Client: The target is dihydroorotate dehydrogenase from Pseudomonadota: MIFKIVPRPEWEAQSGDYHGSAHDRADGFLHFSTAAQLPETLRLYYAGQDDLMLVAVEADALGAALKWERSQSRAEDFPHLYAPLSCDAMKWARPLLRKPDGSFDIPL

The starting nanobody, numbered sequentially along its chain, is: QLQLVESGGGLVQAGGSMRLSCAASGSIIGYGMGWHRQAPGKQRELVAAISDLGTFYDDSVKGRFTISRDNTKNTVYLQMNSLKVEDTAVYYCARKDSGYGDYAYWGQGTQVTVSS

Modelled complex:
């Protein structure tokens, strides 16, 4: 399984397939993370944000549009989806809540 | 090897309009396409992008610039309206490399000069 972090207002405004954030559309693909990649991604890019959703996606449902590509800044391969996310591929969506220490409690 | 050729640049007065075209030698379907610009002494910056996800615009051009594509002609367009002196730059068309996620194919660029 792979995961996408989505602001709750943006997630709740979606109807049908998900077309990504402004950042995703600037890049031309949906940014995903593995379970192992989530802590660092949340720390680097979401530290000041609340009201987030974690969306779990079945990678096998995504086909050839899913590509594993090197991030220069992170020095590892990340799952990138070159298509809108089909609701058929979504397994669950859960709130990303904070622990008392301010870090995210990742709901895996 | 994919080639990208920009056209439509030139000199225009502030408040004017200009349309840039980018002709690709191969398919653009399923790829992210972008217009970037580089002003003298500045880093290249993404201005607008188009893909199957939709469009993106930098805040400095929102409401003034429109990116579009014609997949049957393998061509991407940038319609630039209400041009400002600050829009003066070399404009580059680029395509993502599906293997790396970065813009890997670049045109030669076309100069846009906005005079007051």
């Amino acid at each position: 399984m792979i995961f996408k972090i989505v602001p709750r207002p943006e997630w709740e405004a979606q109807s049908g397939d998900y077309h990504g954030s402004a950042h995703d559309r600037a890049d031309g693909f949906l940014h995903f993370s593995t379970a192992a990649q989530l802590p660092e991604t949340l720390r680097l890019y979401y530290a000041g944000q609340d009201d987030l959703m974690l969306v779990a996606v079945e990678a096998d449902a995504l086909g050839a549009a899913l590509k594993w590509e090197r991030s220069q800044s992170r020095a590892e391969d990340f799952p990138h989806l070159y298509a809108p996310l089909s609701c058929d591929a979504m397994k669950w969506a859960r709130p990303l809540l904070r622990k008392p220490d301010g870090s995210f409690d990742i709901p895996l | 090897q994919l080639q990208l050729v920009e056209s439509g640049g030139g000199l225009v007065q502030a408040g004017g309009s200009m349309r840039l075209s980018c002709a690709a030698s191969g398919s653009i379907i399923g790829y992210g396409m972008g217009w970037h610009r580089q002003a003298p002494g500045k880093q290249r910056e993404l201005v607008a992008a188009i893909s199957d996800l939709g469009t993106f615009y930098d805040d400095s051009v929102k409401g003034r610039f429109t990116i579009s594509r014609d997949n049957t002609k393998n061509t991407v367009y940038l319609q630039m309206n209400s041009l400002k002196v600050e829009d003066t730059a070399v404009y580059y068309c680029a395509r993502k490399d599906s293997g790396y996620g970065d813009y890997a194919y670049w045109g030669q660029g076309t100069q846009v000069t906005v005079s007051s």

Where does it sit?

Consultant: Its CDR2 covers target Asp24 to Leu30, with binder Leu53 also reaching target His19, Ala83 and Pro84. CDR3 meets target Asp27, Lys67 and Glu69. All structures and outcomes here are computed predictions, untested by experiment.

Client: What do Ile29Phe, Gly30Asp and Gly101Ser do together?

Consultant: The design outperforms the start in silico and becomes the incumbent. Binder Ser101 rests against target Phe29, replacing glycine's backbone hydrogen bond to target Glu69, and binder Tyr103 gains a hydrogen bond to the target's Ala26 backbone. In CDR1, position 29 still lacks a stable contact and position 30 still grazes target Tyr82. No single mutation can take the credit.

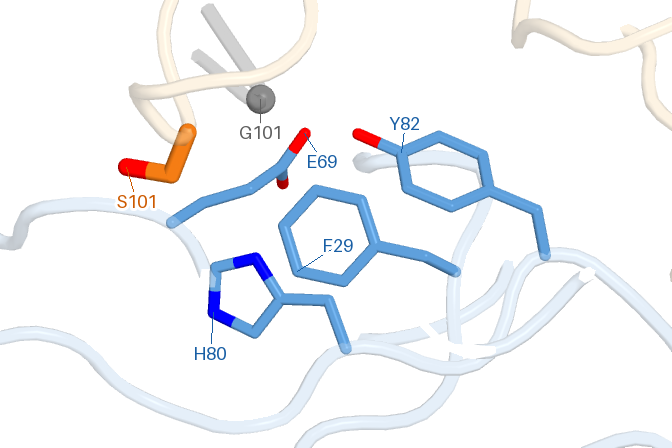
Gly101Ser near target Phe29 and Glu69, with the old side chain gray, the new one orange and target residues blue. The close-ups each come from a single predicted structure, whose polar contacts are dashed; some don't hold up in repeat predictions, and the text doesn't count them.

Client: What about Phe56Leu in CDR2?

Consultant: It is predicted to be severely damaging. The ring lies against target Arg25 and Ala26, and with leucine no reliable pose emerges. A broad, flat face may suit this helix better than a branched chain.

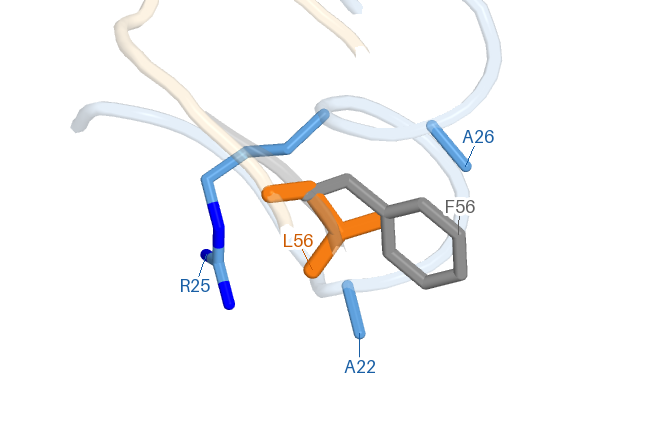
Phe56Leu beside target Ala22, Arg25 and Ala26.

Client: And Asp97Tyr in CDR3?

Consultant: That is predicted to be beneficial and is carried forward. Both residues only brush target Glu69, so contacts explain little. Removing a negative charge beside that glutamate may help.

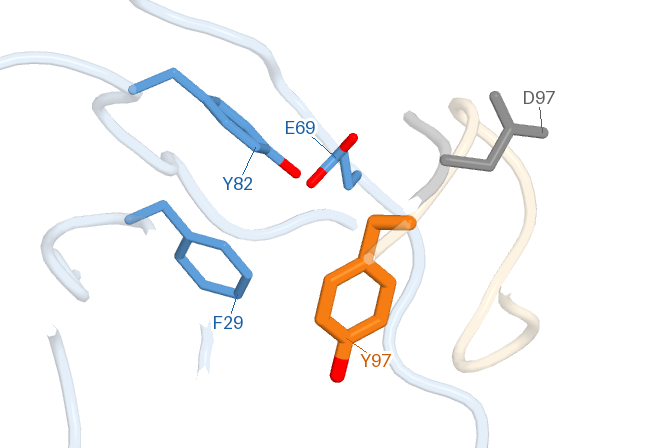
Asp97Tyr near target Phe29, Glu69 and Tyr82.

Client: How does Leu53Ser fare with Tyr97Phe and Ser101Trp?

Consultant: This design is far less likely to bind, by the model, and cannot be placed reliably. In the incumbent, Leu53 nestles among target residues including Phe29, Leu30 and Pro84, Tyr97 grazes target Glu69, and Ser101 now hydrogen-bonds to the target's Arg70 backbone. Losing leucine's hydrophobic packing is a plausible cause, though the other mutations could contribute.

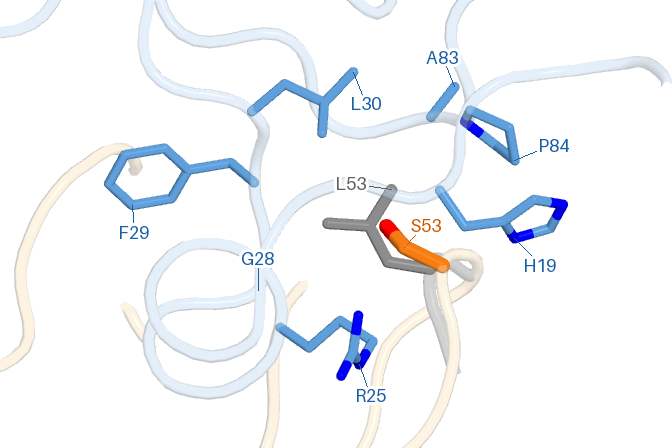
Leu53Ser laid onto the earlier pose, among target His19, Phe29, Leu30 and Pro84.

Client: What does Tyr97Ser do?

Consultant: It underperforms the incumbent in silico. Serine skims target Glu69 just as tyrosine does, leaving the difference unexplained. Both are uncharged, so charge is probably not the whole story here.

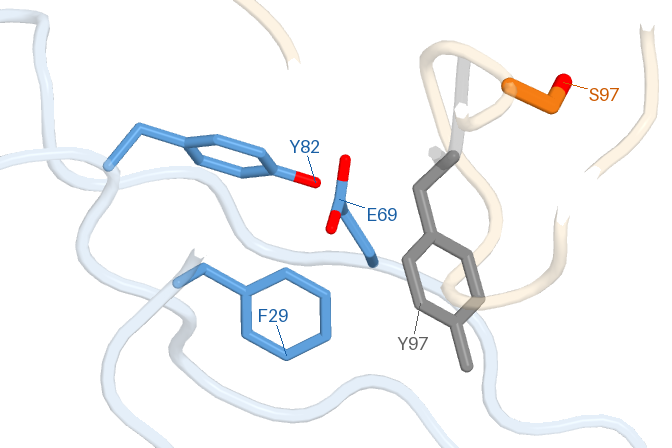
Tyr97Ser near target Phe29, Glu69 and Tyr82.

Client: And Phe56Leu on the current incumbent?

Consultant: It is again predicted to be strongly deleterious. Phenylalanine now covers target Ala22 as well as Arg25 and Ala26, while leucine yields no dependable pose. The preference holds in both backgrounds.

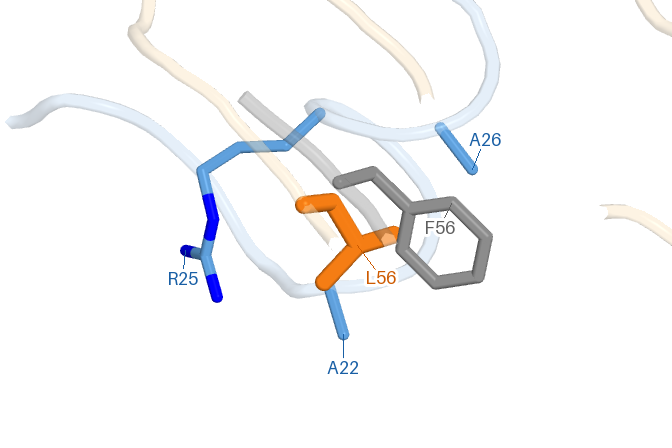
Phe56Leu with target Ala22, Arg25 and Ala26.

Client: What happens with Gly32Phe in CDR1?

Consultant: The design underperforms badly in silico. Glycine lightly touches target Gly28 and Tyr82. Phenylalanine presses against target Ala26 and Gly28, but the pose shifts: binder Tyr31 leaves target Lys67 and Tyr82, and binder Ala49 leaves target Ala26. There seems to be no room for a ring without displacing the nanobody.

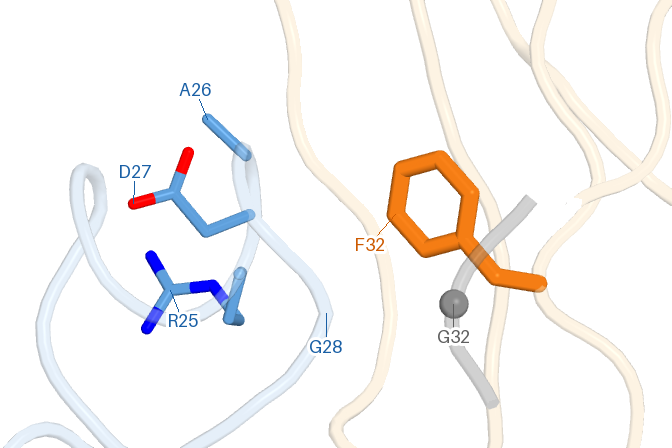
Gly32Phe beside target Arg25, Ala26, Asp27 and Gly28.

Client: How about Tyr31Glu, Asp52Ile and Tyr100Phe?

Consultant: Together they are predicted to be damaging. Binder Ile52 turns a glancing contact with target Pro84 into packing, but Glu31 gives up tyrosine's hold on target Lys67 and Tyr82, and binder Ser51 loses target Gly28. Binder position 100 merely grazes target Glu69 instead of Arg70. The lost packing may outweigh the gain, though the mutations cannot be separated.

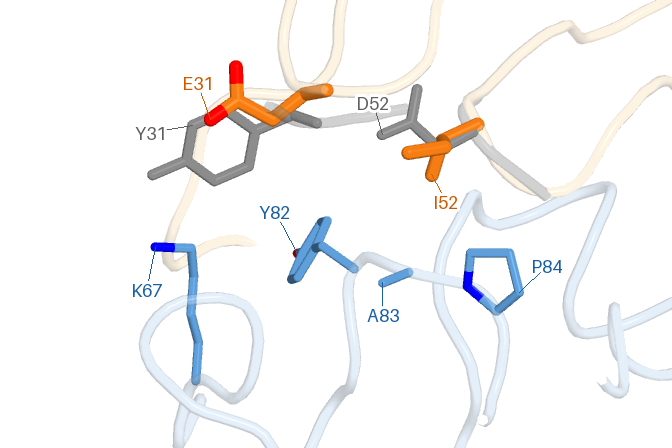
Asp52Ile and Tyr31Glu near target Lys67, Tyr82 and Pro84.

Client: What about Phe56Arg?

Consultant: By the model, it makes the nanobody much less likely to bind. The ring's contacts with target Ala22, Arg25 and Ala26 give way to an uncertain pose. A flexible, positive side chain probably matches these alanines and the target arginine poorly.

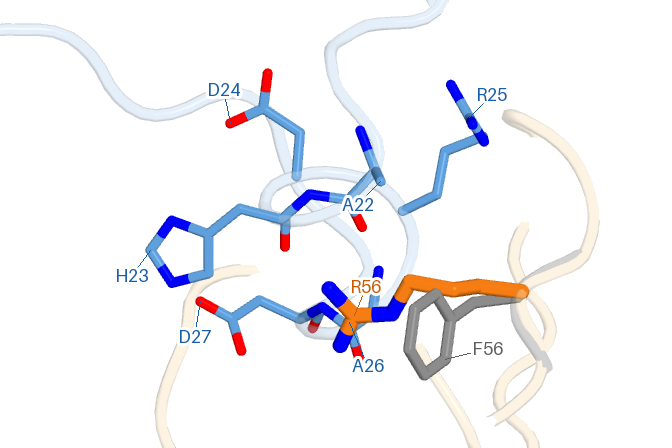
Phe56Arg laid onto the earlier pose, beside target Ala22 through Asp27.

Client: And Lys96Tyr in CDR3?

Consultant: It is predicted to be highly deleterious. Lysine lies against target Asp27, and the tyrosine design has no trustworthy placement. A slender, positive chain may suit that acidic neighbour better than a bulky ring.

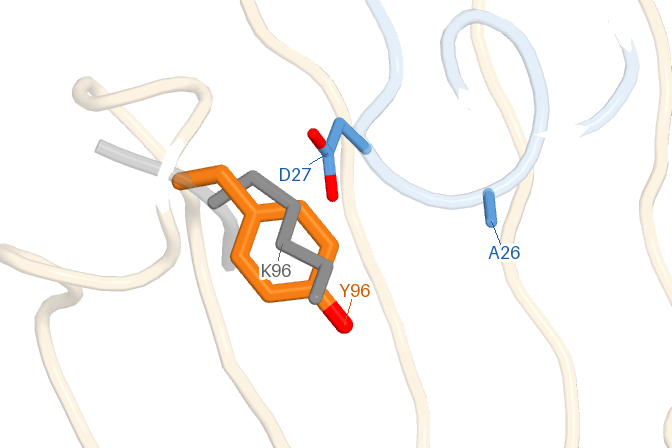
Lys96Tyr beside target Ala26 and Asp27.

Client: What does Ser51Lys do in CDR2?

Consultant: It underperforms by a wide margin in silico. Serine fits against target Gly28, whereas lysine leaves the pose unresolved. Packing on a glycine means approaching the backbone closely, so a long chain probably crowds the site.

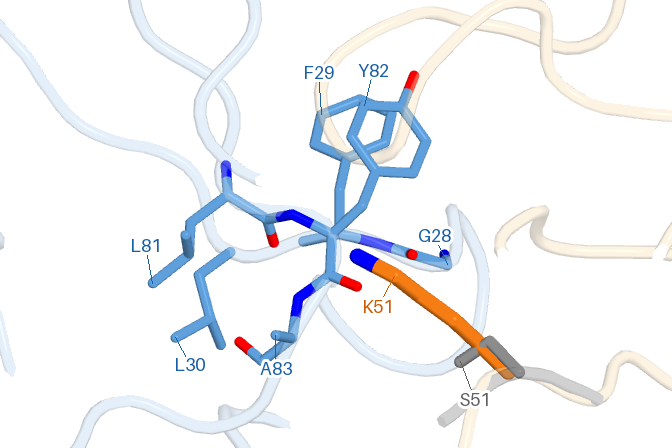
Ser51Lys laid onto the earlier pose, near target Gly28, Phe29 and Tyr82.

Client: And Tyr103Asn in CDR3?

Consultant: That is predicted to be advantageous, and the design becomes the incumbent. By now Tyr103 has no persistent target contact, and asparagine has none either. Its own contacts do not explain the gain, which might come indirectly through the loop's shape.

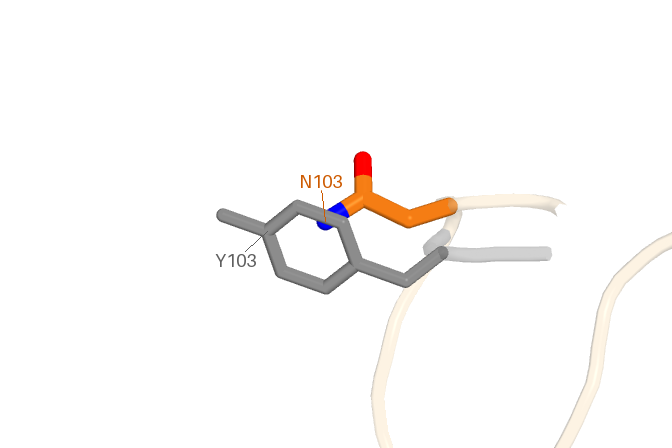
Tyr103Asn, with no target residue close enough to be drawn.

Client: How does Phe56Val compare?

Consultant: It is predicted to be very damaging. Valine keeps target Ala26 but loses Ala22 and Arg25. Binder Thr55 also loses its backbone hydrogen bond to target Arg25, and binder Tyr100 comes off target Arg70. Valine appears too short to span the patch, even though it is hydrophobic.

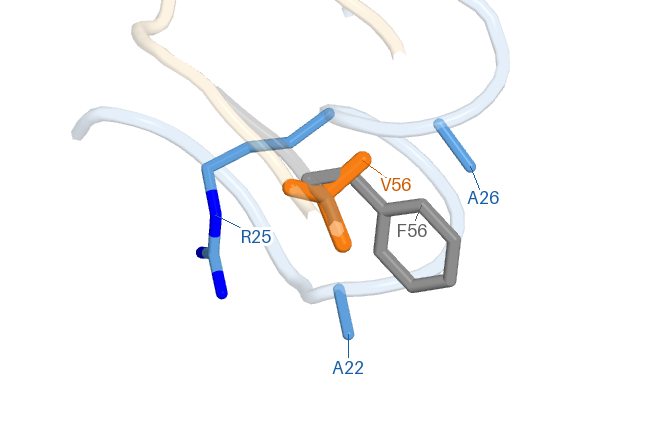
Phe56Val beside target Ala22, Arg25 and Ala26.

Client: What about Tyr97Pro?

Consultant: It is predicted to be neutral, so the incumbent stays. In that design, Tyr97 now lies against target Phe29, Glu69 and His80 and hydrogen-bonds to the Arg70 backbone. Proline keeps only Phe29 and Glu69, while binder Leu53 loses its hydrogen bond to target His19 and its packing on Gly28. The contacts do not show why these losses cost so little.

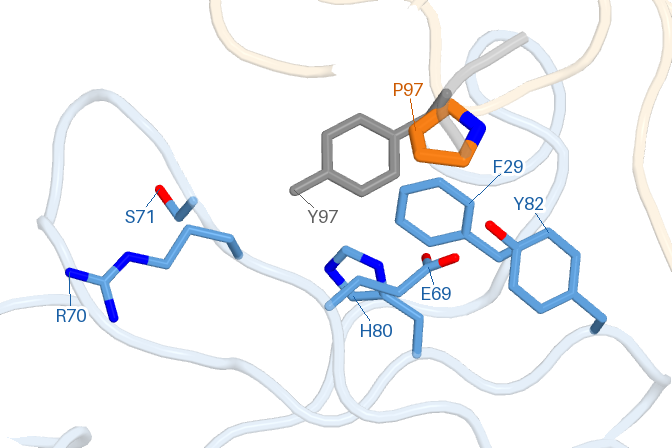
Tyr97Pro among target Phe29, Glu69, Arg70 and His80.

Client: And the reversion Ser101Gly?

Consultant: It is predicted to be tolerated, with no clear gain, so serine remains. Either residue just brushes target Gln72, which suggests this side chain matters little in the present background.

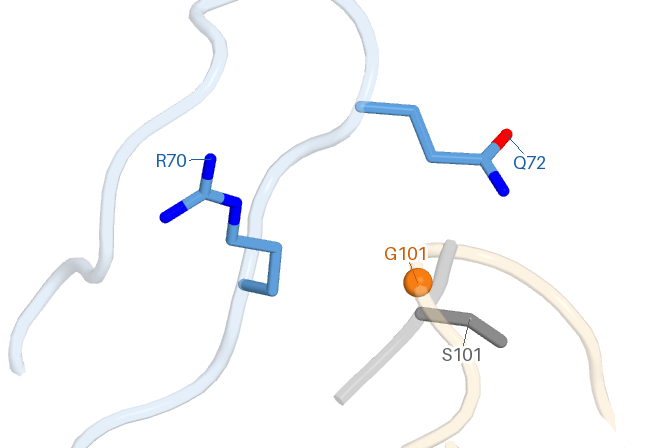
Ser101Gly near target Arg70 and Gln72.

Client: What does Leu53Asn do?

Consultant: The design is far less likely to bind, by the model. Leucine makes a backbone hydrogen bond to target His19 and fills a pocket lined by His19, Asp24, Arg25, Gly28, Phe29, Leu30, Ala83 and Pro84. Asparagine, similar in size but polar, gives no credible pose. That points to a need for hydrophobic character.

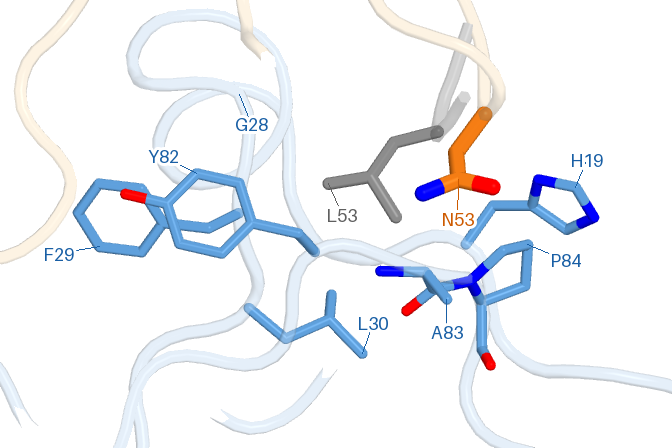
Leu53Asn laid onto the earlier pose, among target His19, Phe29, Leu30 and Pro84.

Client: How about Tyr97Trp?

Consultant: It roughly matches the incumbent in silico and is not adopted. Tryptophan keeps none of tyrosine's steady contacts, and binder Phe56 loses target Ala22. As with proline, tyrosine's particular interactions seem dispensable.

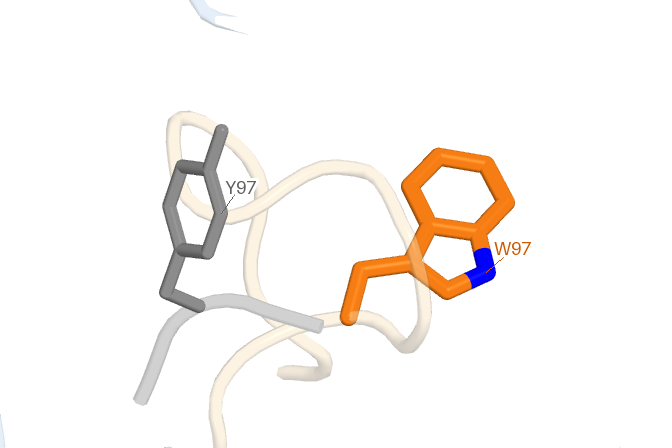
Tyr97Trp, with the old binder laid onto the new pose and no target residue near enough to draw.

Client: And Asp30Ser, Tyr31Arg and Tyr97Pro together?

Consultant: The combination is predicted to be strongly deleterious. Binder Arg31 only skims target Lys67 and Tyr82, where tyrosine packs, and binder Ser30 and Pro97 just graze Tyr82. Binder Ser51 loses target Gly28, although binder Tyr100 gains target His80. Since Tyr97Pro alone is neutral, suspicion falls on the CDR1 mutations or their interplay with proline.

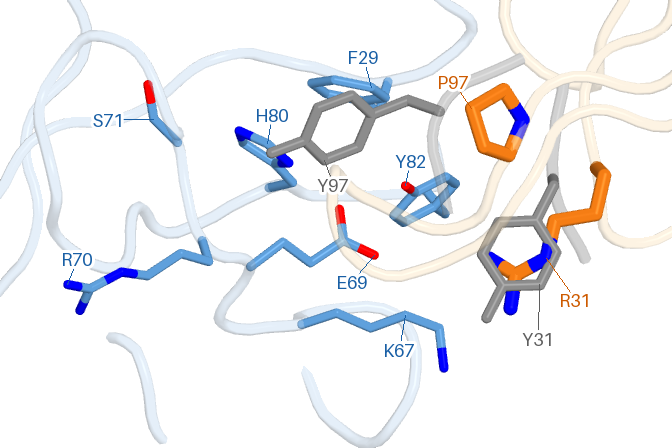
Tyr97Pro and Tyr31Arg near target Phe29, Lys67, His80 and Tyr82.

Client: Which design is best overall?

Consultant: The one carrying Ile29Phe, Gly30Asp, Asp97Tyr, Gly101Ser and Tyr103Asn: QLQLVESGGGLVQAGGSMRLSCAASGSIFDYGMGWHRQAPGKQRELVAAISDLGTFYDDSVKGRFTISRDNTKNTVYLQMNSLKVEDTAVYYCARKYSGYSDNAYWGQGTQVTVSS

It far outperforms the start in silico, and its predicted interface is moderately confident.

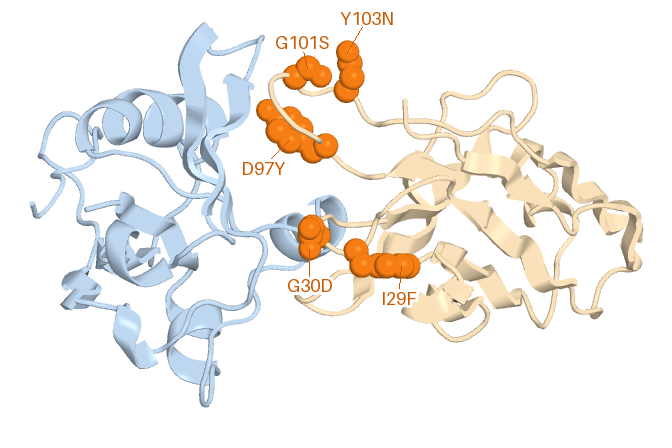
The final complex, with the target pale blue, the binder pale orange and side chains that differ from the start as orange spheres.

Client: So what does this target want from a binder?

Consultant: The predictions favor an interface built on CDR2: hydrophobic Leu53 in the pocket around target Phe29, Leu30 and Pro84, and aromatic Phe56 across target Ala22, Arg25 and Ala26. They favor small residues at binder positions 32 and 51, near target Gly28, and Lys96 against target Asp27. Binder Tyr31 on target Lys67 and Tyr82 also looks useful, although that evidence comes only from combined mutations.

Parts of CDR3 allow more variety. Tyrosine at 97 is preferred to aspartate or serine, but proline and tryptophan do about as well. Position 101 accepts serine or glycine, and asparagine is preferred to tyrosine at 103.

The predictions argue against a polar residue at binder position 53, leucine, valine or arginine at 56, tyrosine at 96, and bulk at 32 or 51.